# Shaping a minibinder for a hemerythrin-like protein

The target is a hemerythrin-like domain-containing protein from Sphingomonadaceae.

Target sequence: MDLDELRRQHAAIGLTARALEQAVSETYQPDGVARLRWQLARQLMTHVAFEDRIFYPTLKRSAEARTRDRATMLERELGALGDRFKAYMTDWSDARIRREWPAFCAETRPILNMLMDRIGQEDRLFDTLAHDRTIRHGTTARSA

Starting binder, 93 residues: MNEEIIENLEEFIEDLKKERERAKKSEDPEFKKAMVEFYDYMIDVFSEFLELAKKGDEKLLEKAIKKYKKNDPRYSAAADFYEFLLKEEKKKE

A model of the two together, with the target as the first chain:
Amino acid sequence: MDLDELRRQHAAIGLTARALEQAVSETYQPDGVARLRWQLARQLMTHVAFEDRIFYPTLKRSAEARTRDRATMLERELGALGDRFKAYMTDWSDARIRREWPAFCAETRPILNMLMDRIGQEDRLFDTLAHDRTIRHGTTARSA
Amino acid sequence: MNEEIIENLEEFIEDLKKERERAKKSEDPEFKKAMVEFYDYMIDVFSEFLELAKKGDEKLLEKAIKKYKKNDPRYSAAADFYEFLLKEEKKKE
């Protein structure tokens, strides 16, 4: 499994989330908020769909019970995260954002924290999977 | 049909195409095959949504979204997102 592709997707989501976080730190709505929100939504929905179709089904077929159990737990939490993000996008039309900028900022920050926390959890899972593959193969020559 | 929804779909399809080209460079052949097939499928589905959105036929677009959700319930979150965008656009009117 190519974990580097998944890490790249995480990095891209992280960059967009940080840009939106910076935008919502402004007293007045800057240009580009709608573009950043759409970009984040597209990146997140693509990532979630990829994980749901390919990544987590693969881990759930692992020979190791720990990996299967962890994948099942994280997959369940991923569904809940997607639902919460969708509700957040639903609550905030472009018109409402213009009228209620401070409230939008206050609600956006916890959503971004949730996304970054999830990415961190998955990055730690990727570290574990890469380590186990290296040990299991016994042939890694990259580092001493 | 809202031009913002059309522009969002166009950008999404372009992003999917970029991801597909990146996936073709993967050195893991099973993962590469799965990723390219996944992106090809997503591009096909959302290109149909885009064409229906450009025609302005909201009923046909809703039907296409429902068909996609029936065929691939695991990916319904992405389809639900665009279904929501359509409902939000109707509220503006």

Every structure here, and every gain, loss or tie in binding, is a computational estimate rather than a measurement.

## Around target Ala49 and Phe50

Applied to the starting binder, our first incumbent, Tyr75 to Val is predicted to be detrimental to binding. From helix 4, the tyrosine rests against target Ala49 and Arg53 and hydrogen-bonds to the latter. Valine is shorter and has no hydroxyl, a plausible cause, but the mutant cannot be placed reliably on the target, so its contacts are unknown.

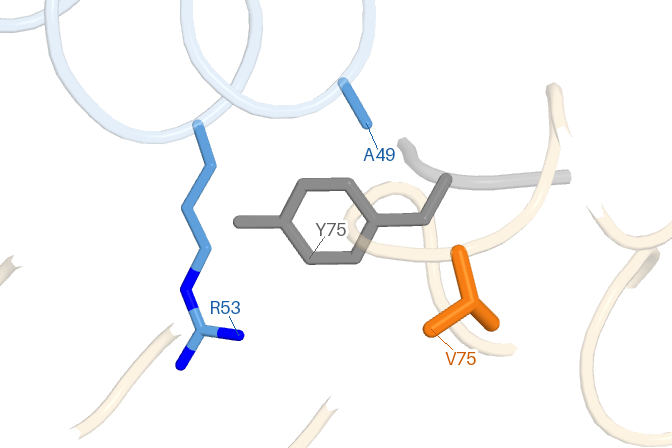
Tyr75 to Val, overlaid on the earlier design's pose near target Ala49 and Arg53, with the old side chain gray, the new one orange and target residues blue. Only one of the repeated predictions is pictured each time, with dashes for its possible hydrogen bonds; the discussion ignores those that don't recur across predictions.

If the binder undergoes Met35 to Leu in helix 2, the complex is expected to form about as readily. Both side chains lie against target Glu5 and Phe50, suggesting that either medium-sized hydrophobic residue fills this space. The incumbent stays.

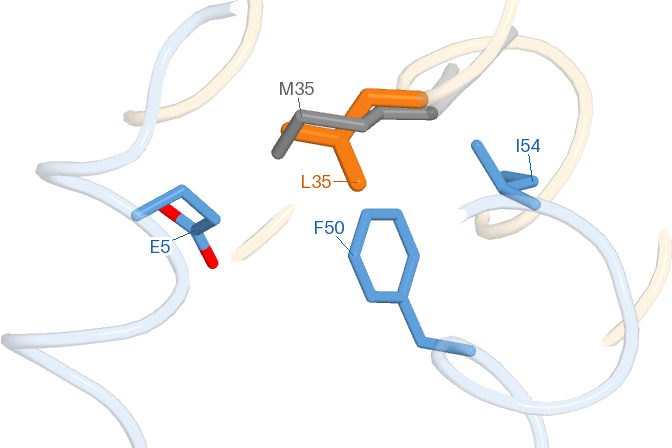
Met35 to Leu, with target Glu5, Phe50 and Ile54.

## The polar face of helix 1

For Asn8 to Met, Glu19 to Arg and Asp28 to Asn together, the predicted change in binding is essentially none. Binder position 8 still meets target Trp38. Arg19 turns to target Thr46, giving up both a salt bridge to target Arg8 and an unfavorable approach to target Glu5. In the loop, Asn28 loses backbone hydrogen bonds to target Met1 and Asp2, while binder Arg22 gains a salt bridge to target Glu5. Gains and losses may cancel, and the mutant is set aside.

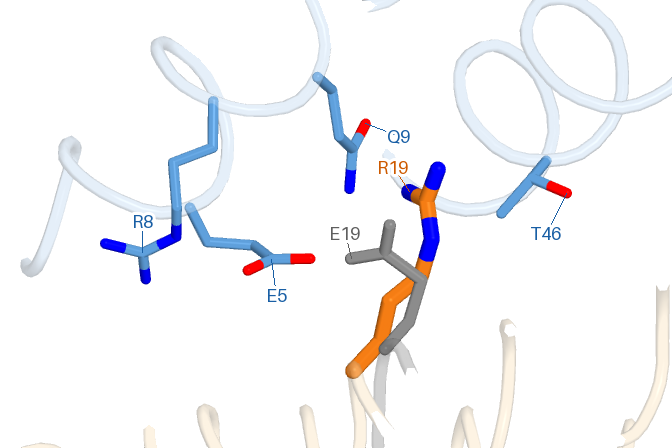
Glu19 to Arg, with target Glu5, Arg8, Gln9 and Thr46.

Here Glu11 to Phe is examined, and modelled binding is about the same. A salt bridge to target Arg42 gives way to ring packing against it. Arginine can partner either a carboxylate or an aromatic face, which may explain the even trade. Glu11 stays.

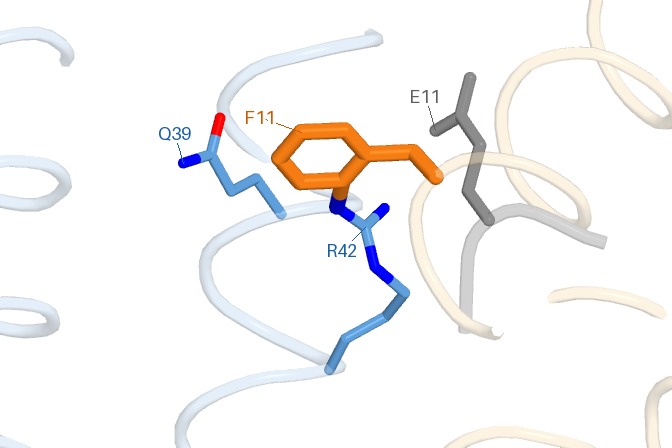
Glu11 to Phe, with target Gln39 and Arg42.

## Helix 4 and neighboring contacts

In the Leu85 to His mutant, predicted recognition of the target is better. Both residues sit against target Trp38, while binder Tyr82 now reaches that tryptophan too and binder Phe84 meets target Ser93. A flat, polar ring may suit the indole and help helix 4 settle. This mutant becomes the incumbent.

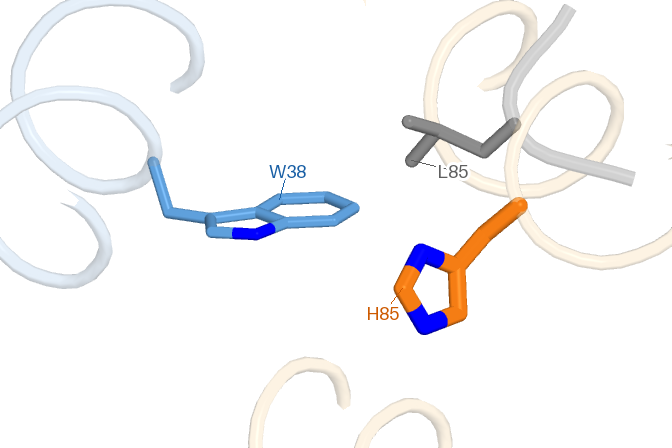
Leu85 to His, with target Trp38.

Applied together, Arg22 to Asn and Ala78 to Leu are predicted to benefit binding. Asn22, in helix 1, withdraws a positive side chain from beside target Arg8 and only grazes the surface. Leu78 reaches target Arg42 and Met45, where alanine merely brushed Met45. Less repulsion and better filling are both plausible, but cannot be separated. Both mutations carry forward.

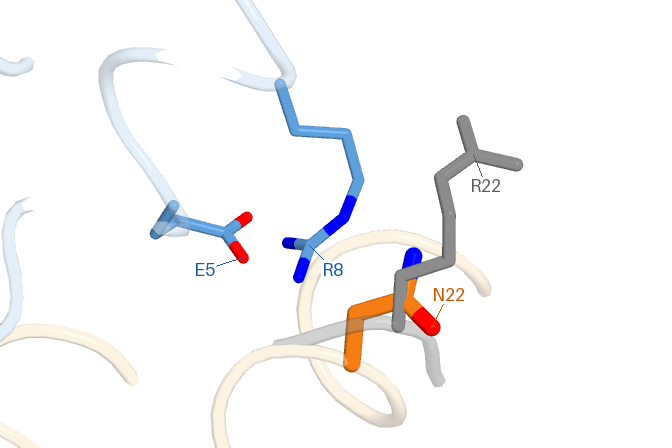
Arg22 to Asn, with target Glu5 and Arg8.

With Asn22 to Ser, Phe38 to Met and Leu78 to Gln, the complex is expected to form less readily. Ser22 hydrogen-bonds to target Glu5, and Gln78 to the backbone of target Arg42. However, binder Phe38 spans target Thr46, Ala49, Phe50, Arg53 and Ile54, whereas methionine keeps only Ala49 and Arg53. The new bonds may not repay that lost coverage. The incumbent stands.

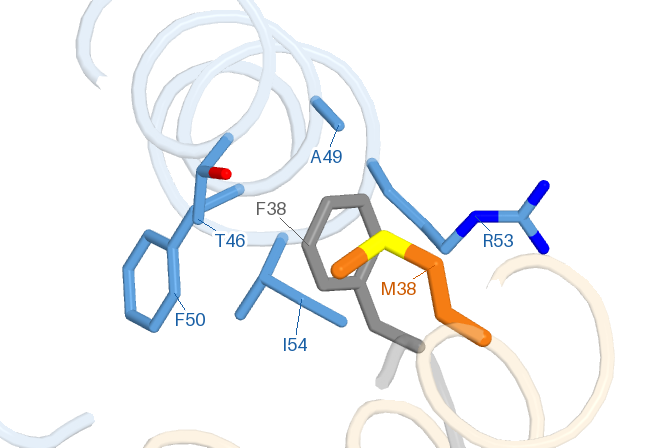
Phe38 to Met, with target Thr46, Ala49, Phe50, Arg53 and Ile54.

For Phe81 to Ile, Glu88 to Gln and Lys92 to Asp, the predicted change in binding is a large increase. Ile81 keeps target Trp38 and Met89 but exchanges Ala41 for Lys86. Gln88 stays on target Ser93, and Asp92 reaches target Ala95, where lysine had no lasting partner. Binder His85 now hydrogen-bonds to the backbone of target Met89, and binder Ile5 meets target Trp38. Helix 4 may be seating more closely, though no single mutation can take the credit. This is the new incumbent.

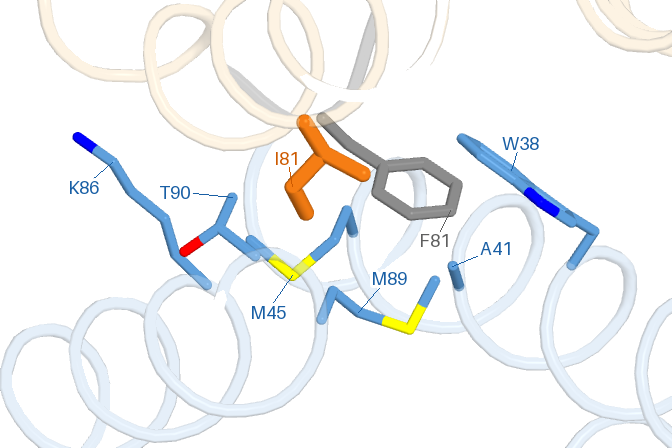
Phe81 to Ile, with target Trp38, Ala41, Met45, Lys86, Met89 and Thr90.

## The target's N-terminus, Trp38 and Arg42

Next come Asp28 to Ser, Phe31 to Met and Ala77 to Gly, which diminish modelled binding. Ser28 lets go of target Met1, and Met31 trades target Met1, Asp2 and Phe50 for Ile54. Gly77 scarcely reaches target Lys86, on which alanine rested, and glycine also tends to loosen a helix. Any of these could contribute, and none is kept.

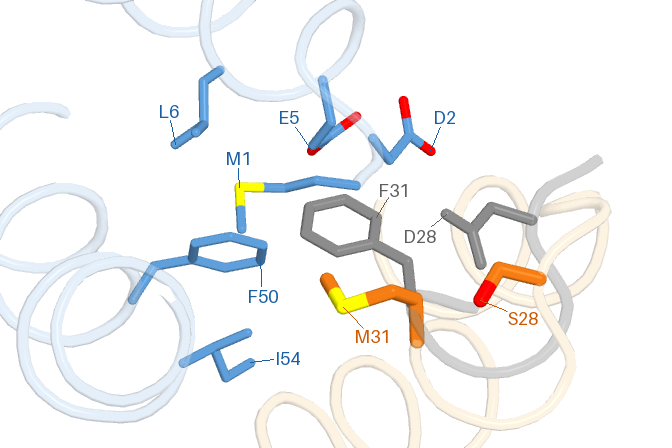
Phe31 to Met and Asp28 to Ser, with target Met1, Asp2, Glu5, Leu6, Phe50 and Ile54.

In the mutant combining Phe12 to His and Asn71 to Lys, predicted recognition is far poorer. His12 keeps the contact with target Arg42 and adds a hydrogen bond to target Thr46. Binder position 71, in helix 3, has no persistent partner before or after. These contacts do not explain the drop, and the incumbent stays.

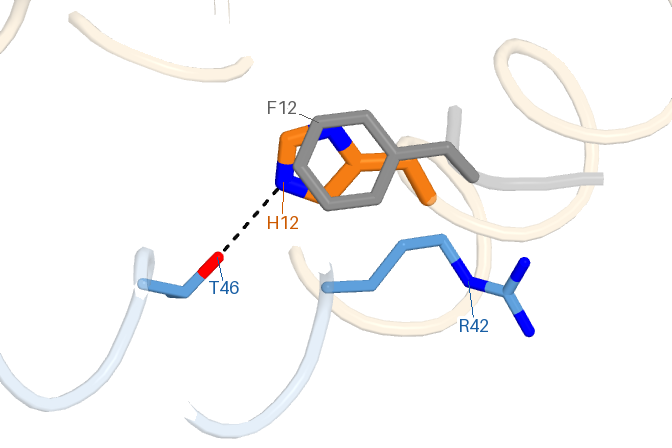
Phe12 to His, with target Arg42 and Thr46.

Applied alone, Ile5 to Leu is predicted to harm binding. Isoleucine in helix 1 touches target Trp38, but leucine does not hold the contact. The salt bridge from binder Asp15 to target Arg42 also disappears, as does the bond from binder His85 to target Met89. The side chains are isomers, so the position of the branch seems to matter. Ile5 stays.

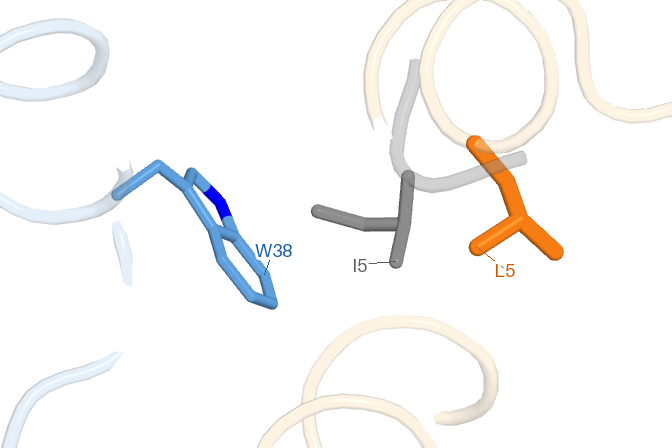
Ile5 to Leu, with target Trp38.

If the binder undergoes Glu19 to Asp, Phe31 to His and Asp80 to Tyr, the complex is expected to form less readily. The shorter Asp19 loses its salt bridge to target Arg8. His31 retains target Asp2 but leaves the hydrophobic Met1 and Phe50. Tyr80 lies against target Lys86 without aspartate's charge pairing. The cost may be shared, and the mutant is dropped.

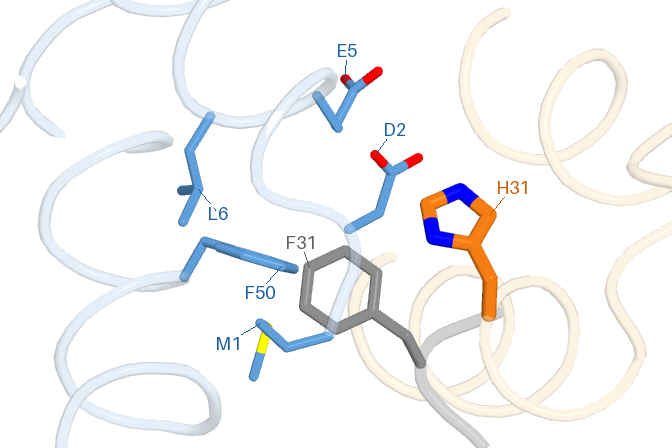
Phe31 to His, with target Met1, Asp2, Glu5, Leu6 and Phe50.

## Around target Asp52 and Arg53

For Asn22 to Tyr, Arg74 to Ala and Phe84 to Gly, the predicted change in binding is a large decrease. Tyr22 gains contact with target Arg8, but Ala74 touches target Ala49 in place of arginine's salt bridge to Asp52, and Gly84 abandons target Thr90. Stripping these large side chains from helix 4 probably outweighs the gain. The incumbent remains.

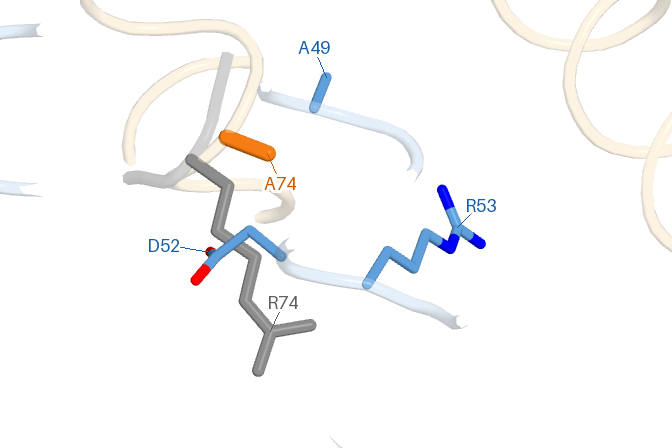
Arg74 to Ala, with target Ala49, Asp52 and Arg53.

Now take Phe38 to Asp, Arg74 to Leu and Asp80 to Asn: modelled binding is greatly diminished. Asp38 forms a salt bridge to target Arg53 but covers much less of a largely nonpolar patch, where a charge is probably costly. Leu74 and Asn80 forfeit salt bridges to target Asp52 and Lys86, respectively. None of these mutations is adopted.

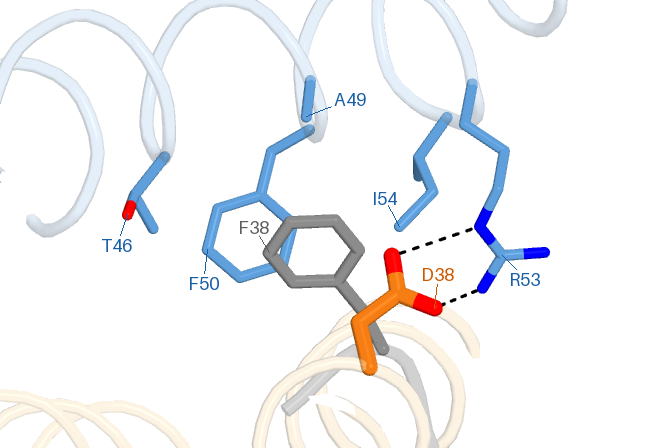
Phe38 to Asp, with target Thr46, Ala49, Phe50, Arg53 and Ile54.

## Helix 1, the loop and their surroundings

In the mutant carrying only Phe12 to His, predicted recognition is poorer. Histidine again meets target Arg42 and hydrogen-bonds to Thr46, while binder Ile5 leaves target Trp38 and binder Ala77 and Ile81 leave target Lys86. The larger, less polar phenyl ring may position helix 1 better, so Phe12 stays. The steeper fall with Asn71 to Lys suggests that this mutation added its own cost.

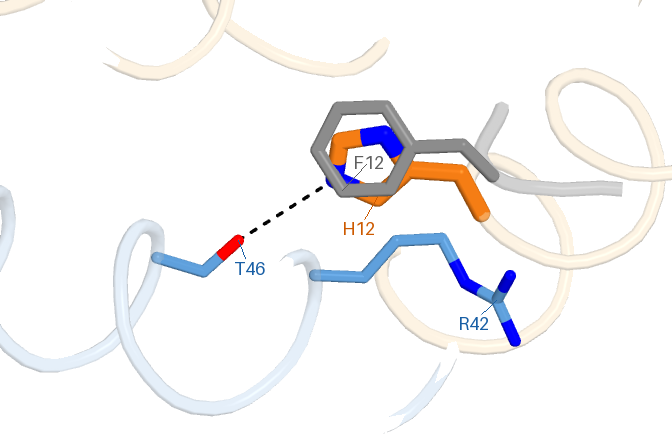
Phe12 to His, with target Arg42 and Thr46.

Applied together, Asp28 to Glu, Met42 to Tyr and His85 to Met are predicted to be strongly detrimental to binding. Glu28 shifts its backbone hydrogen bond from target Met1 to Asp2, and binder position 42 stays at the fringe of the interface. Met85 still touches target Trp38 but cannot make histidine's bond to target Met89, and binder Ile5 and Asn8 both leave the tryptophan. Disruption there is a plausible cause, though unproven. The incumbent is retained.

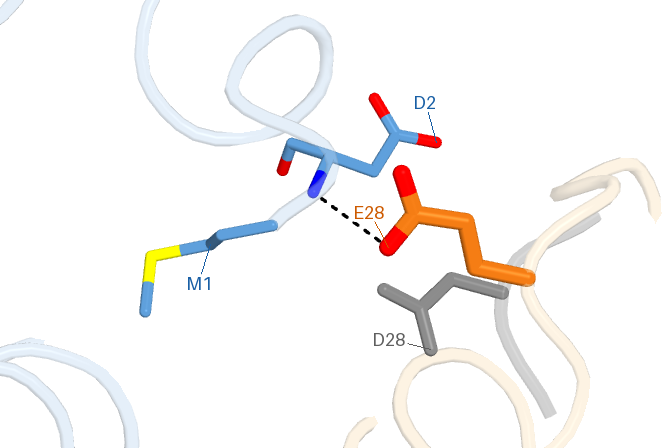
Asp28 to Glu, with target Met1 and Asp2.

## What the target wants

The best design is predicted to bind far better than the start, with a confidently modelled interface. It carries Arg22 to Asn, Ala78 to Leu, Phe81 to Ile, Leu85 to His, Glu88 to Gln and Lys92 to Asp.

Final binder: MNEEIIENLEEFIEDLKKERENAKKSEDPEFKKAMVEFYDYMIDVFSEFLELAKKGDEKLLEKAIKKYKKNDPRYSALADIYEFHLKQEKKDE

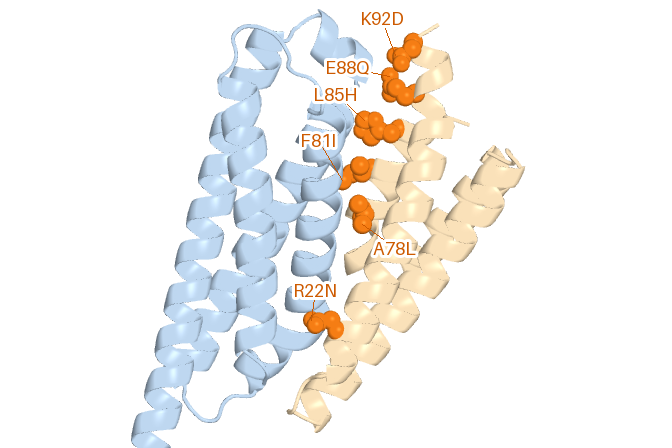
The whole final complex, with the target pale blue, the binder pale orange and side chains that differ from the start as orange spheres.

The predictions favor surrounding target Trp38 with binder Ile5, Ile81, Tyr82 and His85, the last also bonding to the backbone of target Met89. They favor aromatic rings at binder Phe12, against target Arg42, and Tyr75, against target Ala49 and Arg53. Single mutations support Ile5, Phe12, Tyr75 and His85 directly.

Combined mutations point, less certainly, to binder Phe31 and Phe38 around target Phe50, Leu78 on target Met45 and Phe84 on target Thr90. They also favor complementary charges, with binder Arg74 facing target Asp52 and binder Asp80 facing target Lys86. Binder positions 11 and 35 tolerate the alternatives tried.

The predictions argue against shrinking the aromatic anchors, making them more polar, or putting glycine into helix 4. On this surface, an added hydrogen bond or salt bridge does not appear to make up for a well-fitted ring.